# Side-chain replacements in a minibinder against a Porphyromonas acyltransferase

Target, an acyltransferase from Porphyromonas: MKCYFDDLCVKEMLVEEDVTISYGVYFASHGTHQTHHKITIRKGAYIGTRATIIATEDIEIGENAIVGAMTLVNCSIPPNSTAVGVPCRIIKHKNDDTE

Starting binder: SMSPREQELVKDLRELAKEEGPAAAQAYAIKEADSPKEMAALIDAMKEMAEEASGEEAEQIKDVIKDLEGRLKPLEAS

Structure prediction before any mutation:
């Protein structure tokens, strides 16, 4: 039986190697009991303390992406990018301007 | 005592924390620190910022510090 509001999303989650999931991170999938959205966390991604990942659609946290502490993720995060805030937004670091 | 690179990282981290908040500073430290020494310098800067802050901001910074310290332990061991 699939859980509608499973905070771990066990059947619908793929976590690749070198991923760090910090303390207090919460995963939720919203949908009908016939569907649960997938959460994919690509290699090297970092999810900060007490971040919340809410999959109202399939979500991919890209390779080496960083989710800041206490961030609410409600959409896919591009690889090599940083998401912070509630709801999350992609930020640029000073050193990211080098392309 | 800090290298020029460590000084620049600390400066950038402080600016980012001010502009975007502690979670952004956390992400910067994770992305940009290349060594345990660099991470330790950034953690020390955040400890100073926590002492300068108050209320919810100070608590958020303290949570980030705990997370970064947890990350630093493995880096020092390797």
């Amino acid at each position: 039986m699939k859980c509608y509001f499973d905070d771990l999303c066990v059947k619908e989650m793929l976590v690749e190697e070198d991923v760090t999931i910090s303390y207090g991170v919460y995963f939720a999938s919203h949908g009908t009991h016939q569907t649960h959205h997938k959460i994919t966390i690509r290699k090297g991604a970092y999810i900060g303390t007490r971040a919340t990942i809410i999959a109202t659609e399939d979500i991919e946290i890209g390779e080496n992406a960083i989710v800041g502490a206490m961030t609410l993720v409600n959409c896919s995060i591009p690889p090599n990018s940083t998401a912070v805030g509630v709801p999350c937004r992609i930020i640029k670091h000073k050193n990211d301007d080098t392309e | 005592s800090m290298s020029p690179r460590e000084q620049e990282l600390v400066k950038d981290l402080r600016e980012l924390a001010k502009e975007e908040g502690p979670a952004a500073a956390q992400a910067y430290a994770i992305k940009e620190a290349d060594s345990p020494k660099e991470m330790a310098a950034l953690i020390d800067a955040m400890k100073e910022m926590a002492e300068e802050a108050s209320g919810e901001e100070a608590e958020q910074i303290k949570d980030v510090i705990k997370d970064l310290e947890g990350r630093l332990k493995p880096l020092e061991a390797s």

All structures and binding effects described here are computed predictions rather than measurements.

## Trial 1. E15A+E32M

The predicted effect of E15A+E32M on binding is detrimental, and the starting binder remains the reference. In that design, binder E15 forms a salt bridge with target K94, while binder E32 hydrogen-bonds to target N95 near the like-charged D96. Neither new side chain can make these polar interactions, but the variant cannot be placed reliably, so the cause is unresolved.

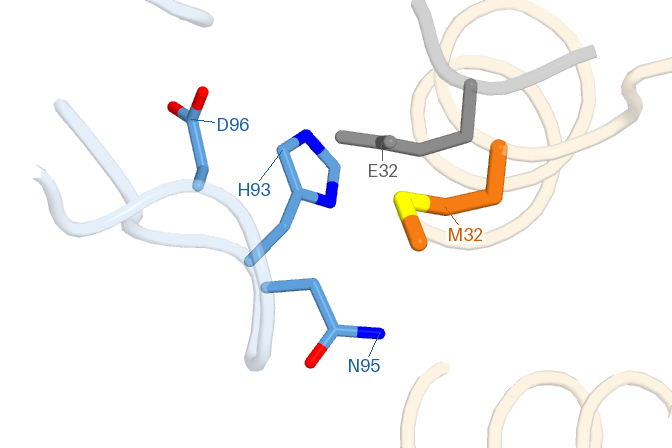
E32M near target H93, N95 and D96, with the old side chain in gray, the new one in orange and target residues in blue. In every panel, a dashed line is a polar contact in that particular model; only those that persist from model to model count as bonds in the text.

## Trial 2. Q26E

The binder is changed by Q26E, and enhanced binding is predicted. Like the glutamine, binder E26 in helix 2 hydrogen-bonds to target Y46 and the backbone of A69, and it now also rests against the Y46 side chain. A carboxylate of the same reach plausibly accepts these hydrogen bonds better than an amide. This variant becomes the reference.

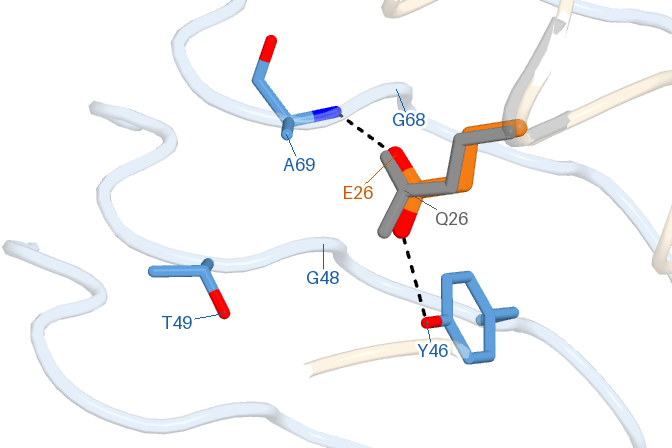
Q26E with target Y46, G48, T49, G68 and A69.

## Trial 3. E26N

Predicted affinity for the E26N variant goes down. Binder N26 still bonds to the target A69 backbone but loses target Y46, which bonds to binder D67 instead. Binder A23 also loses target G68, and binder A27 loses target I66 and T82. Asparagine appears too short to span both partners, and E26 is retained.

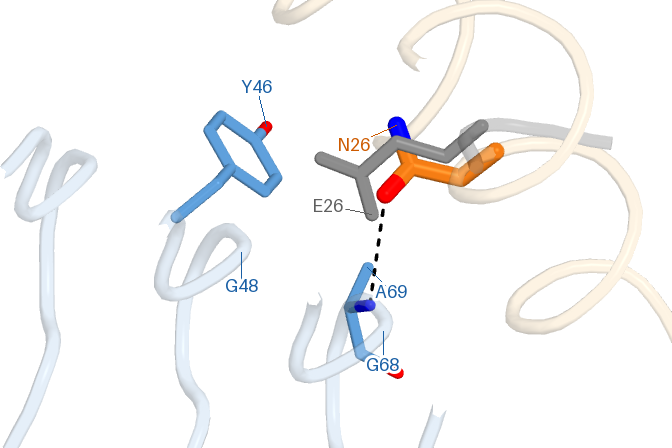
E26N with target Y46, G48, G68 and A69.

## Trial 4. D12E+L16M+D63A

D12E+L16M+D63A yields a stronger predicted binder. In helix 1, where neither old residue holds a steady contact, binder E12 now grazes target K94 and binder M16 lies against target H93. In helix 4, binder A63 gives up the aspartate's salt bridge with target R50 but keeps target T49 and adds M70. Added nonpolar contact may outweigh the lost ion pair, although no replacement is tested alone. All three enter the reference.

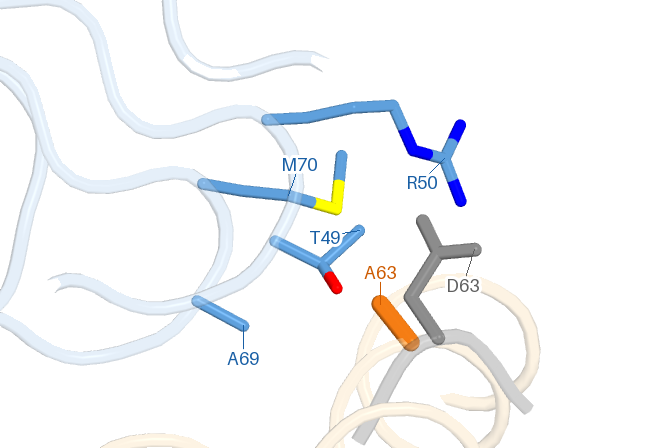
D63A with target T49, R50, A69 and M70.

## Trial 5. E26I+Q60Y

The computed effect of E26I+Q60Y is strongly detrimental, and both are discarded. Isoleucine cannot supply the hydrogen bonds from binder E26 to target Y46 and A69, and tyrosine adds bulk where binder Q60 meets target M70. Either could be responsible, since the modelled complex is too uncertain to interpret.

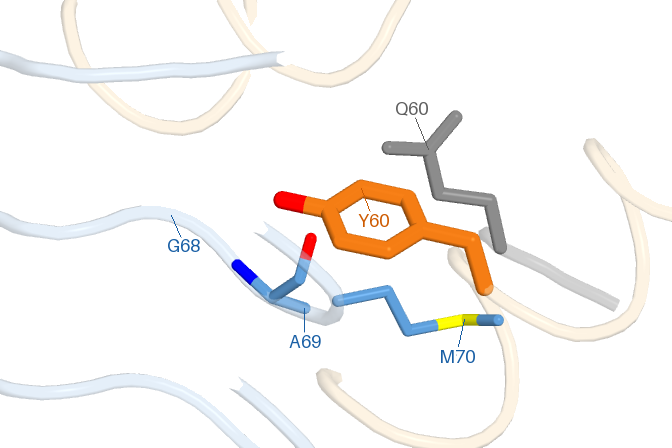
Q60Y, laid onto the earlier design's pose, with target G68, A69 and M70.

## Trial 6. A27L+K66R+R71N

With A27L+K66R+R71N, a severe impairment of binding is predicted, and the reference stands. Before the change, binder A27 sits against target I66 and T82, binder K66 skims target Y23 and T49, and binder R71 skims target T20 and Y46. Leucine may overfill the alanine's space, but no dependable binding arrangement emerges to test this idea.

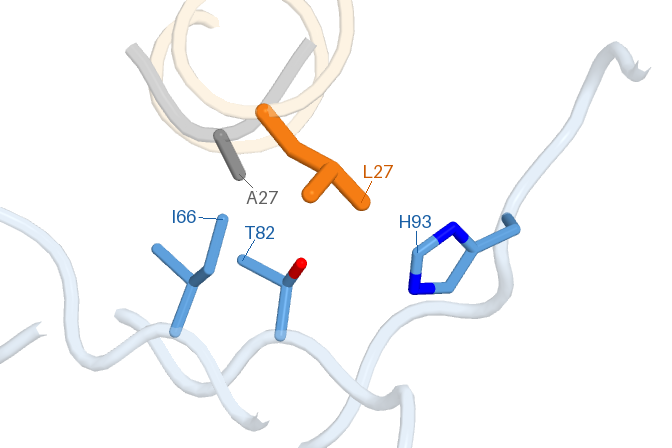
A27L with target I66, T82 and H93.

## Trial 7. E19Q+D67P

Modelled affinity for the E19Q+D67P variant falls, so neither is kept. Binder Q19 loses the glutamate's salt bridge with target K94. Binder D67 hydrogen-bonds to target S22 and to both the side chain and backbone of T49, whereas P67 only brushes target Y46 and T49. Proline may also distort helix 4, though the two replacements cannot be weighed separately.

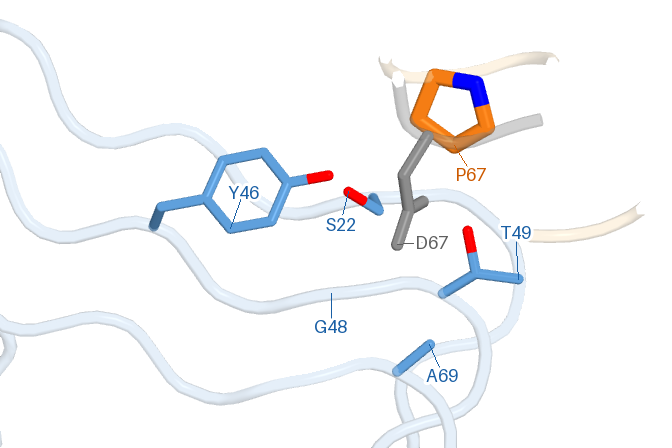
D67P with target S22, Y46, G48, T49 and A69.

## Trial 8. V64M+P74E

V64M+P74E leaves the binder stronger in the prediction. Binder M64 settles against target A69, which valine hardly reaches, and binder E74 makes slight contact with target T20. Elsewhere, binder E12 and Y28 engage target K94 and H93, respectively, while binder A27 and A63 lose some packing. Methionine's reach and the removal of a helical proline are both plausible contributors. The pair joins the reference.

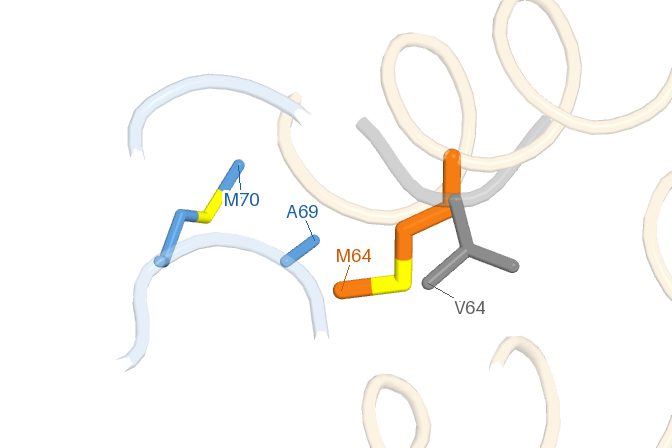
V64M with target A69 and M70.

## Trial 9. E12T+E20Y

The expected effect of E12T+E20Y on binding is unfavorable. Binder T12 no longer reaches target K94. Binder Y20 lies against target I91 but forfeits the salt bridge and backbone hydrogen bond that E20 makes with target R89. The aromatic contact apparently does not compensate for leaving these basic residues, and both glutamates stay.

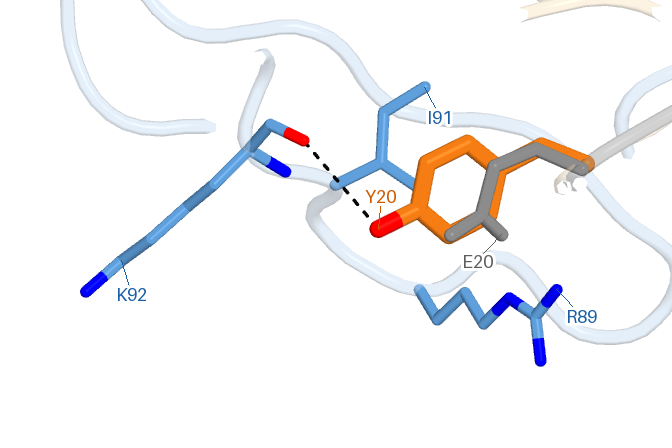
E20Y with target R89, I91 and K92.

## Trial 10. K31N

The binder receives K31N, and impaired binding is predicted. Binder N31 keeps contact with target I66 and H93, hydrogen-bonds to H93 and touches N95, but the lysine's salt bridge with target D96 disappears. Binder E12, M16 and Y28 also lose their packing near this site, although binder A27 regains target I66 and T82. The lost charge pairing probably matters, and K31 is retained.

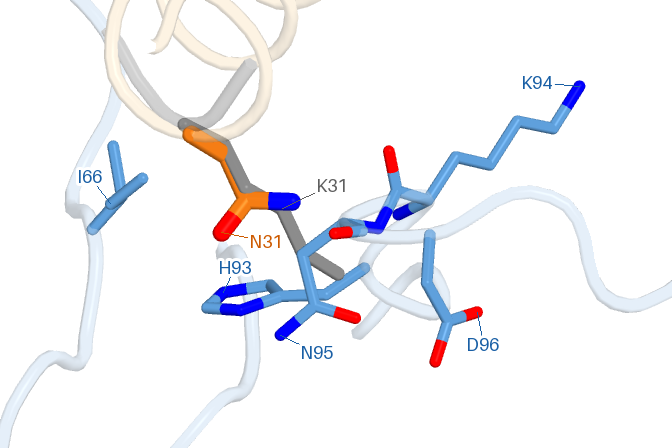
K31N with target I66, H93, K94, N95 and D96.

## Trial 11. E19K+A23V+A27E

Predicted affinity for the E19K+A23V+A27E variant drops sharply, and the reference is unchanged. Binder E19 has no steady contact in the reference, while the binder's two alanines lie lightly against the target, A23 at G68, A69 and V84, and A27 at I66, T82 and H93. Extra bulk and charge may fit poorly on this largely nonpolar patch, but the variant has no trustworthy placement.

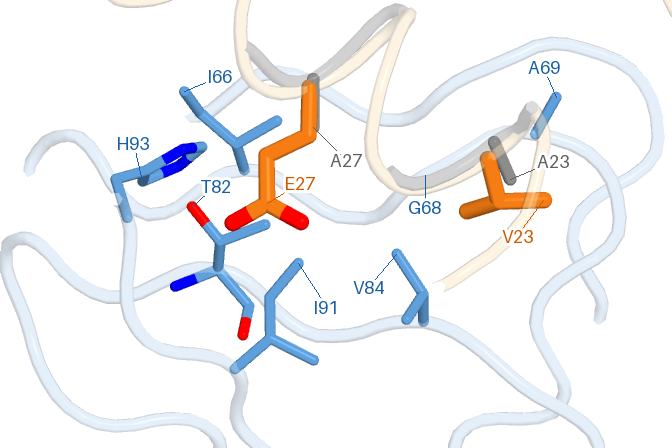
A27E and A23V, laid onto the earlier design's pose, with target I66, G68, A69, T82, V84, I91 and H93.

## Trial 12. E15L+R71S

E15L+R71S produces a much weaker predicted binder and is not adopted. Binder L15 loses the salt bridge with target K94, and binder S71 loses the arginine's slight contact with target T20 and Y46. A penalty for removing E15 would agree with trial 1, but both trials include a second replacement.

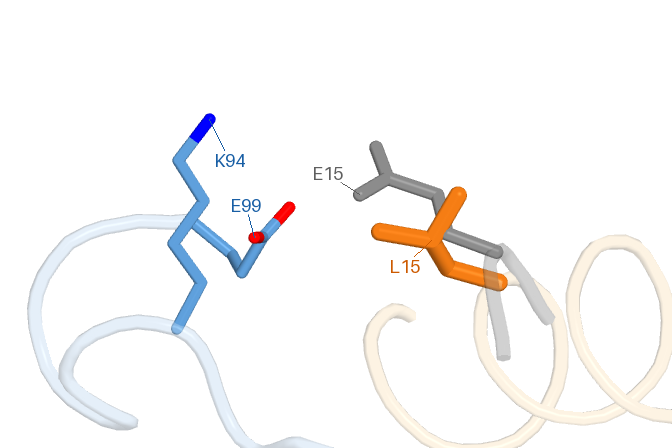
E15L with target K94 and E99.

## Trial 13. Q60L+D67E

The modelled effect of Q60L+D67E is highly detrimental, and both are dropped. Binder L60 preserves contact with target M70. Binder E67 still hydrogen-bonds to target S22 but loses T49, including its backbone, and binder E20 loses its backbone bond with target R89. The site may require aspartate's shorter reach as well as its charge, although Q60L could contribute.

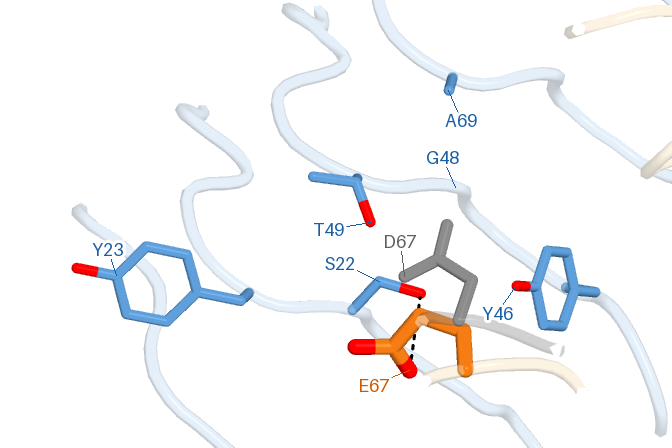
D67E with target S22, Y23, Y46, G48, T49 and A69.

## Trial 14. E26H+D67H

Following E26H+D67H, the prediction is a large impairment, so the reference holds. Both binder carboxylates serve target hydrogen-bonding groups, E26 at Y46 and A69, and D67 at S22 and T49. Bulkier, mostly neutral imidazoles are unlikely to reproduce that geometry, though the variant's position on the target is left uncertain.

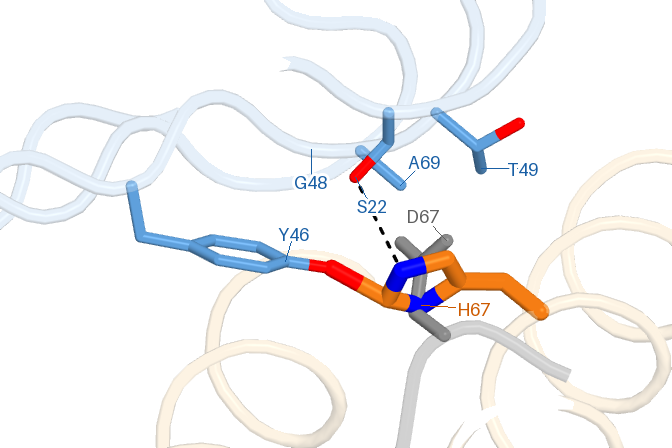
D67H with target S22, Y46, G48, T49 and A69.

## Trial 15. R71W

Computed affinity for the R71W variant goes down steeply, and R71 stays. Binder W71 lies more fully against target T20 and Y46 than arginine does, while binder M16 loses target H93. These contacts do not readily explain so large a decline.

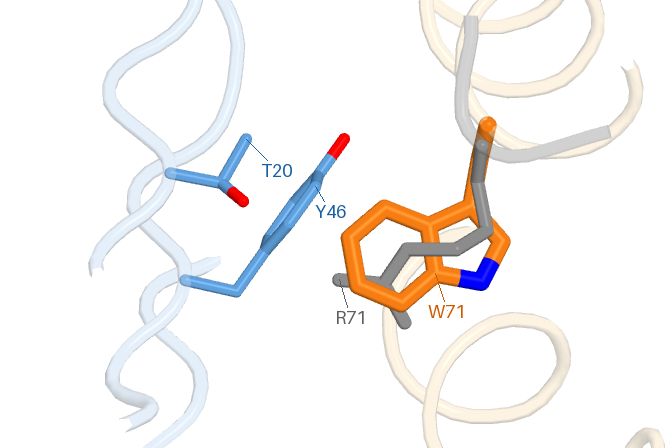
R71W with target T20 and Y46.

## Trial 16. E19D+A23V+K31R

E19D+A23V+K31R is predicted to leave the binder far weaker, and none is carried forward. Binder position 19 remains without steady contact, and binder V23 presses more closely on target G68, A69 and V84. Binder R31 trades the salt bridge with target D96 for hydrogen bonds to target H93 and the S81 backbone. Binder E26 also loses its bond to target Y46, and binder M16 and E20 lose contacts. The larger residues may shift helix 2, but neither is tested alone.

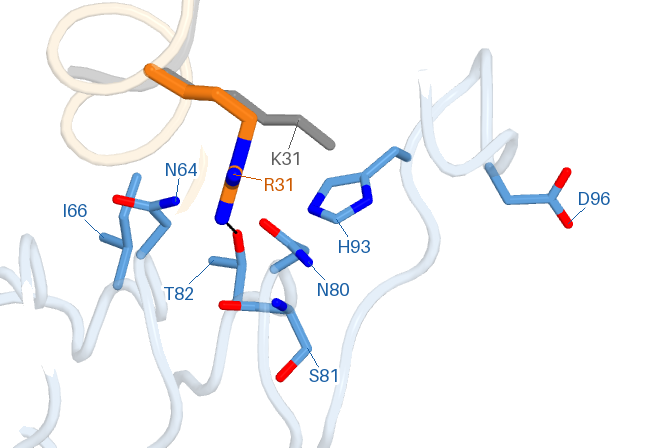
K31R with target I66, S81, T82, H93 and D96.

## Trial 17. E74I

The predicted effect of E74I is essentially neutral, and the reference keeps E74. The glutamate's faint contact with target T20 disappears, as does that of binder Y28 with target H93. Binder position 74 appears peripheral to the interface.

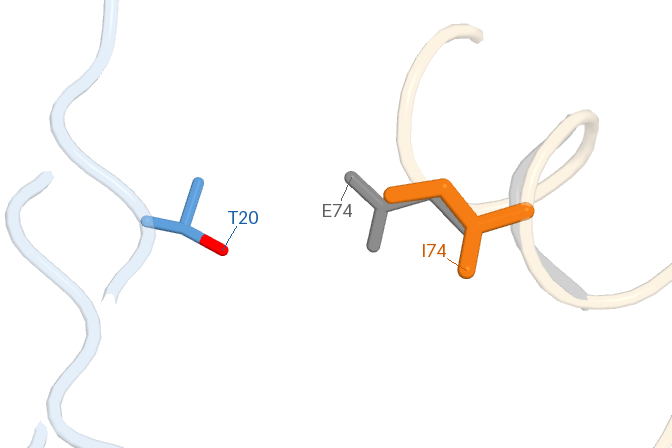
E74I with target T20.

## Trial 18. I30L

The binder is altered by I30L, and a major impairment is predicted. Binder L30 contacts target Y46 and I66 just as isoleucine does. However, binder E26 loses its hydrogen bond to target Y46, while binder R71 gains packing against that ring. The different branching may disturb the arrangement around the tyrosine, and I30 is retained.

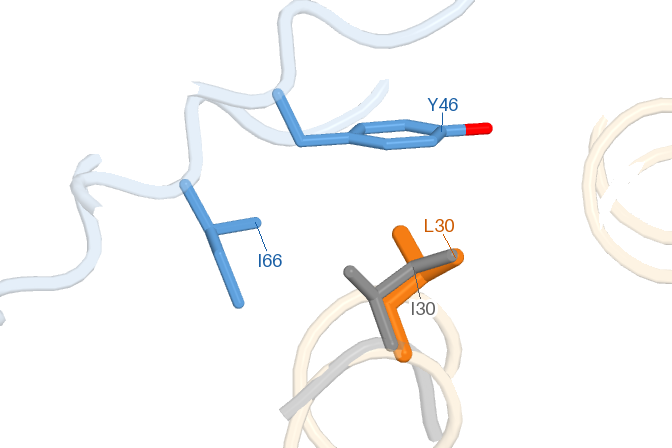
I30L with target Y46 and I66.

## Trial 19. E74K

Predicted affinity for the E74K variant stays about the same, and the reference is unchanged. Binder K74 only grazes target D18 and T20, and binder E12 loses contact with target K94. Tolerance of acidic, nonpolar and basic residues suggests that the side chain at binder position 74 contributes little.

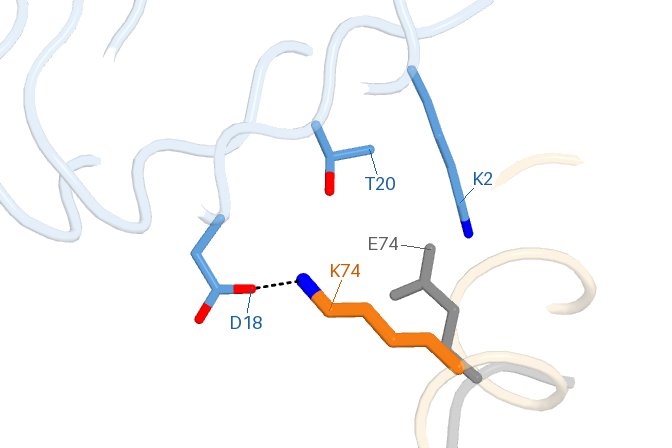
E74K with target K2, D18 and T20.

## Final design

The best design is the reference from trial 8, carrying D12E+L16M+Q26E+D63A+V64M+P74E. It is predicted to bind far better than the starting binder, with a confidently modelled interface.

Final binder: SMSPREQELVKELREMAKEEGPAAAEAYAIKEADSPKEMAALIDAMKEMAEEASGEEAEQIKAMIKDLEGRLKELEAS

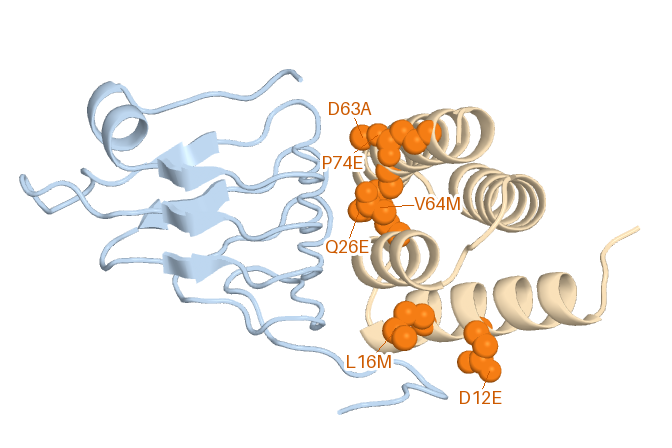
The whole final complex, with the target in pale blue, the binder in pale orange and side chains that differ from the start as orange spheres.

## What the predictions favor

Against this loop surface, the predictions favor precisely sized side chains around target Y46. Binder E26 links Y46 to the target A69 backbone, and binder I30 lies against target Y46 and I66. Asparagine at 26 and leucine at 30 each lower predicted affinity. Binder D67 serves target S22 and T49, and every variant replacing it fares worse, though always alongside another replacement.

Complementary charges are favored along the target's C-terminal segment, with binder E20 at target R89, binder E15 at target K94 and binder K31 at target D96. Only position 31 is tested alone. Further packing comes from binder M16 and Y28 at target H93, binder E12 at target K94, binder M64 at target A69 and binder Q60 at target M70, with individual contributions unresolved.

The predictions argue against tryptophan in place of binder R71 and, on the weaker evidence of combined replacements, against enlarging binder A23 or A27. Binder position 74 accepts varied chemistry. Added contact alone is a poor guide, and replacements that break the bond between binder E26 and target Y46 are best avoided.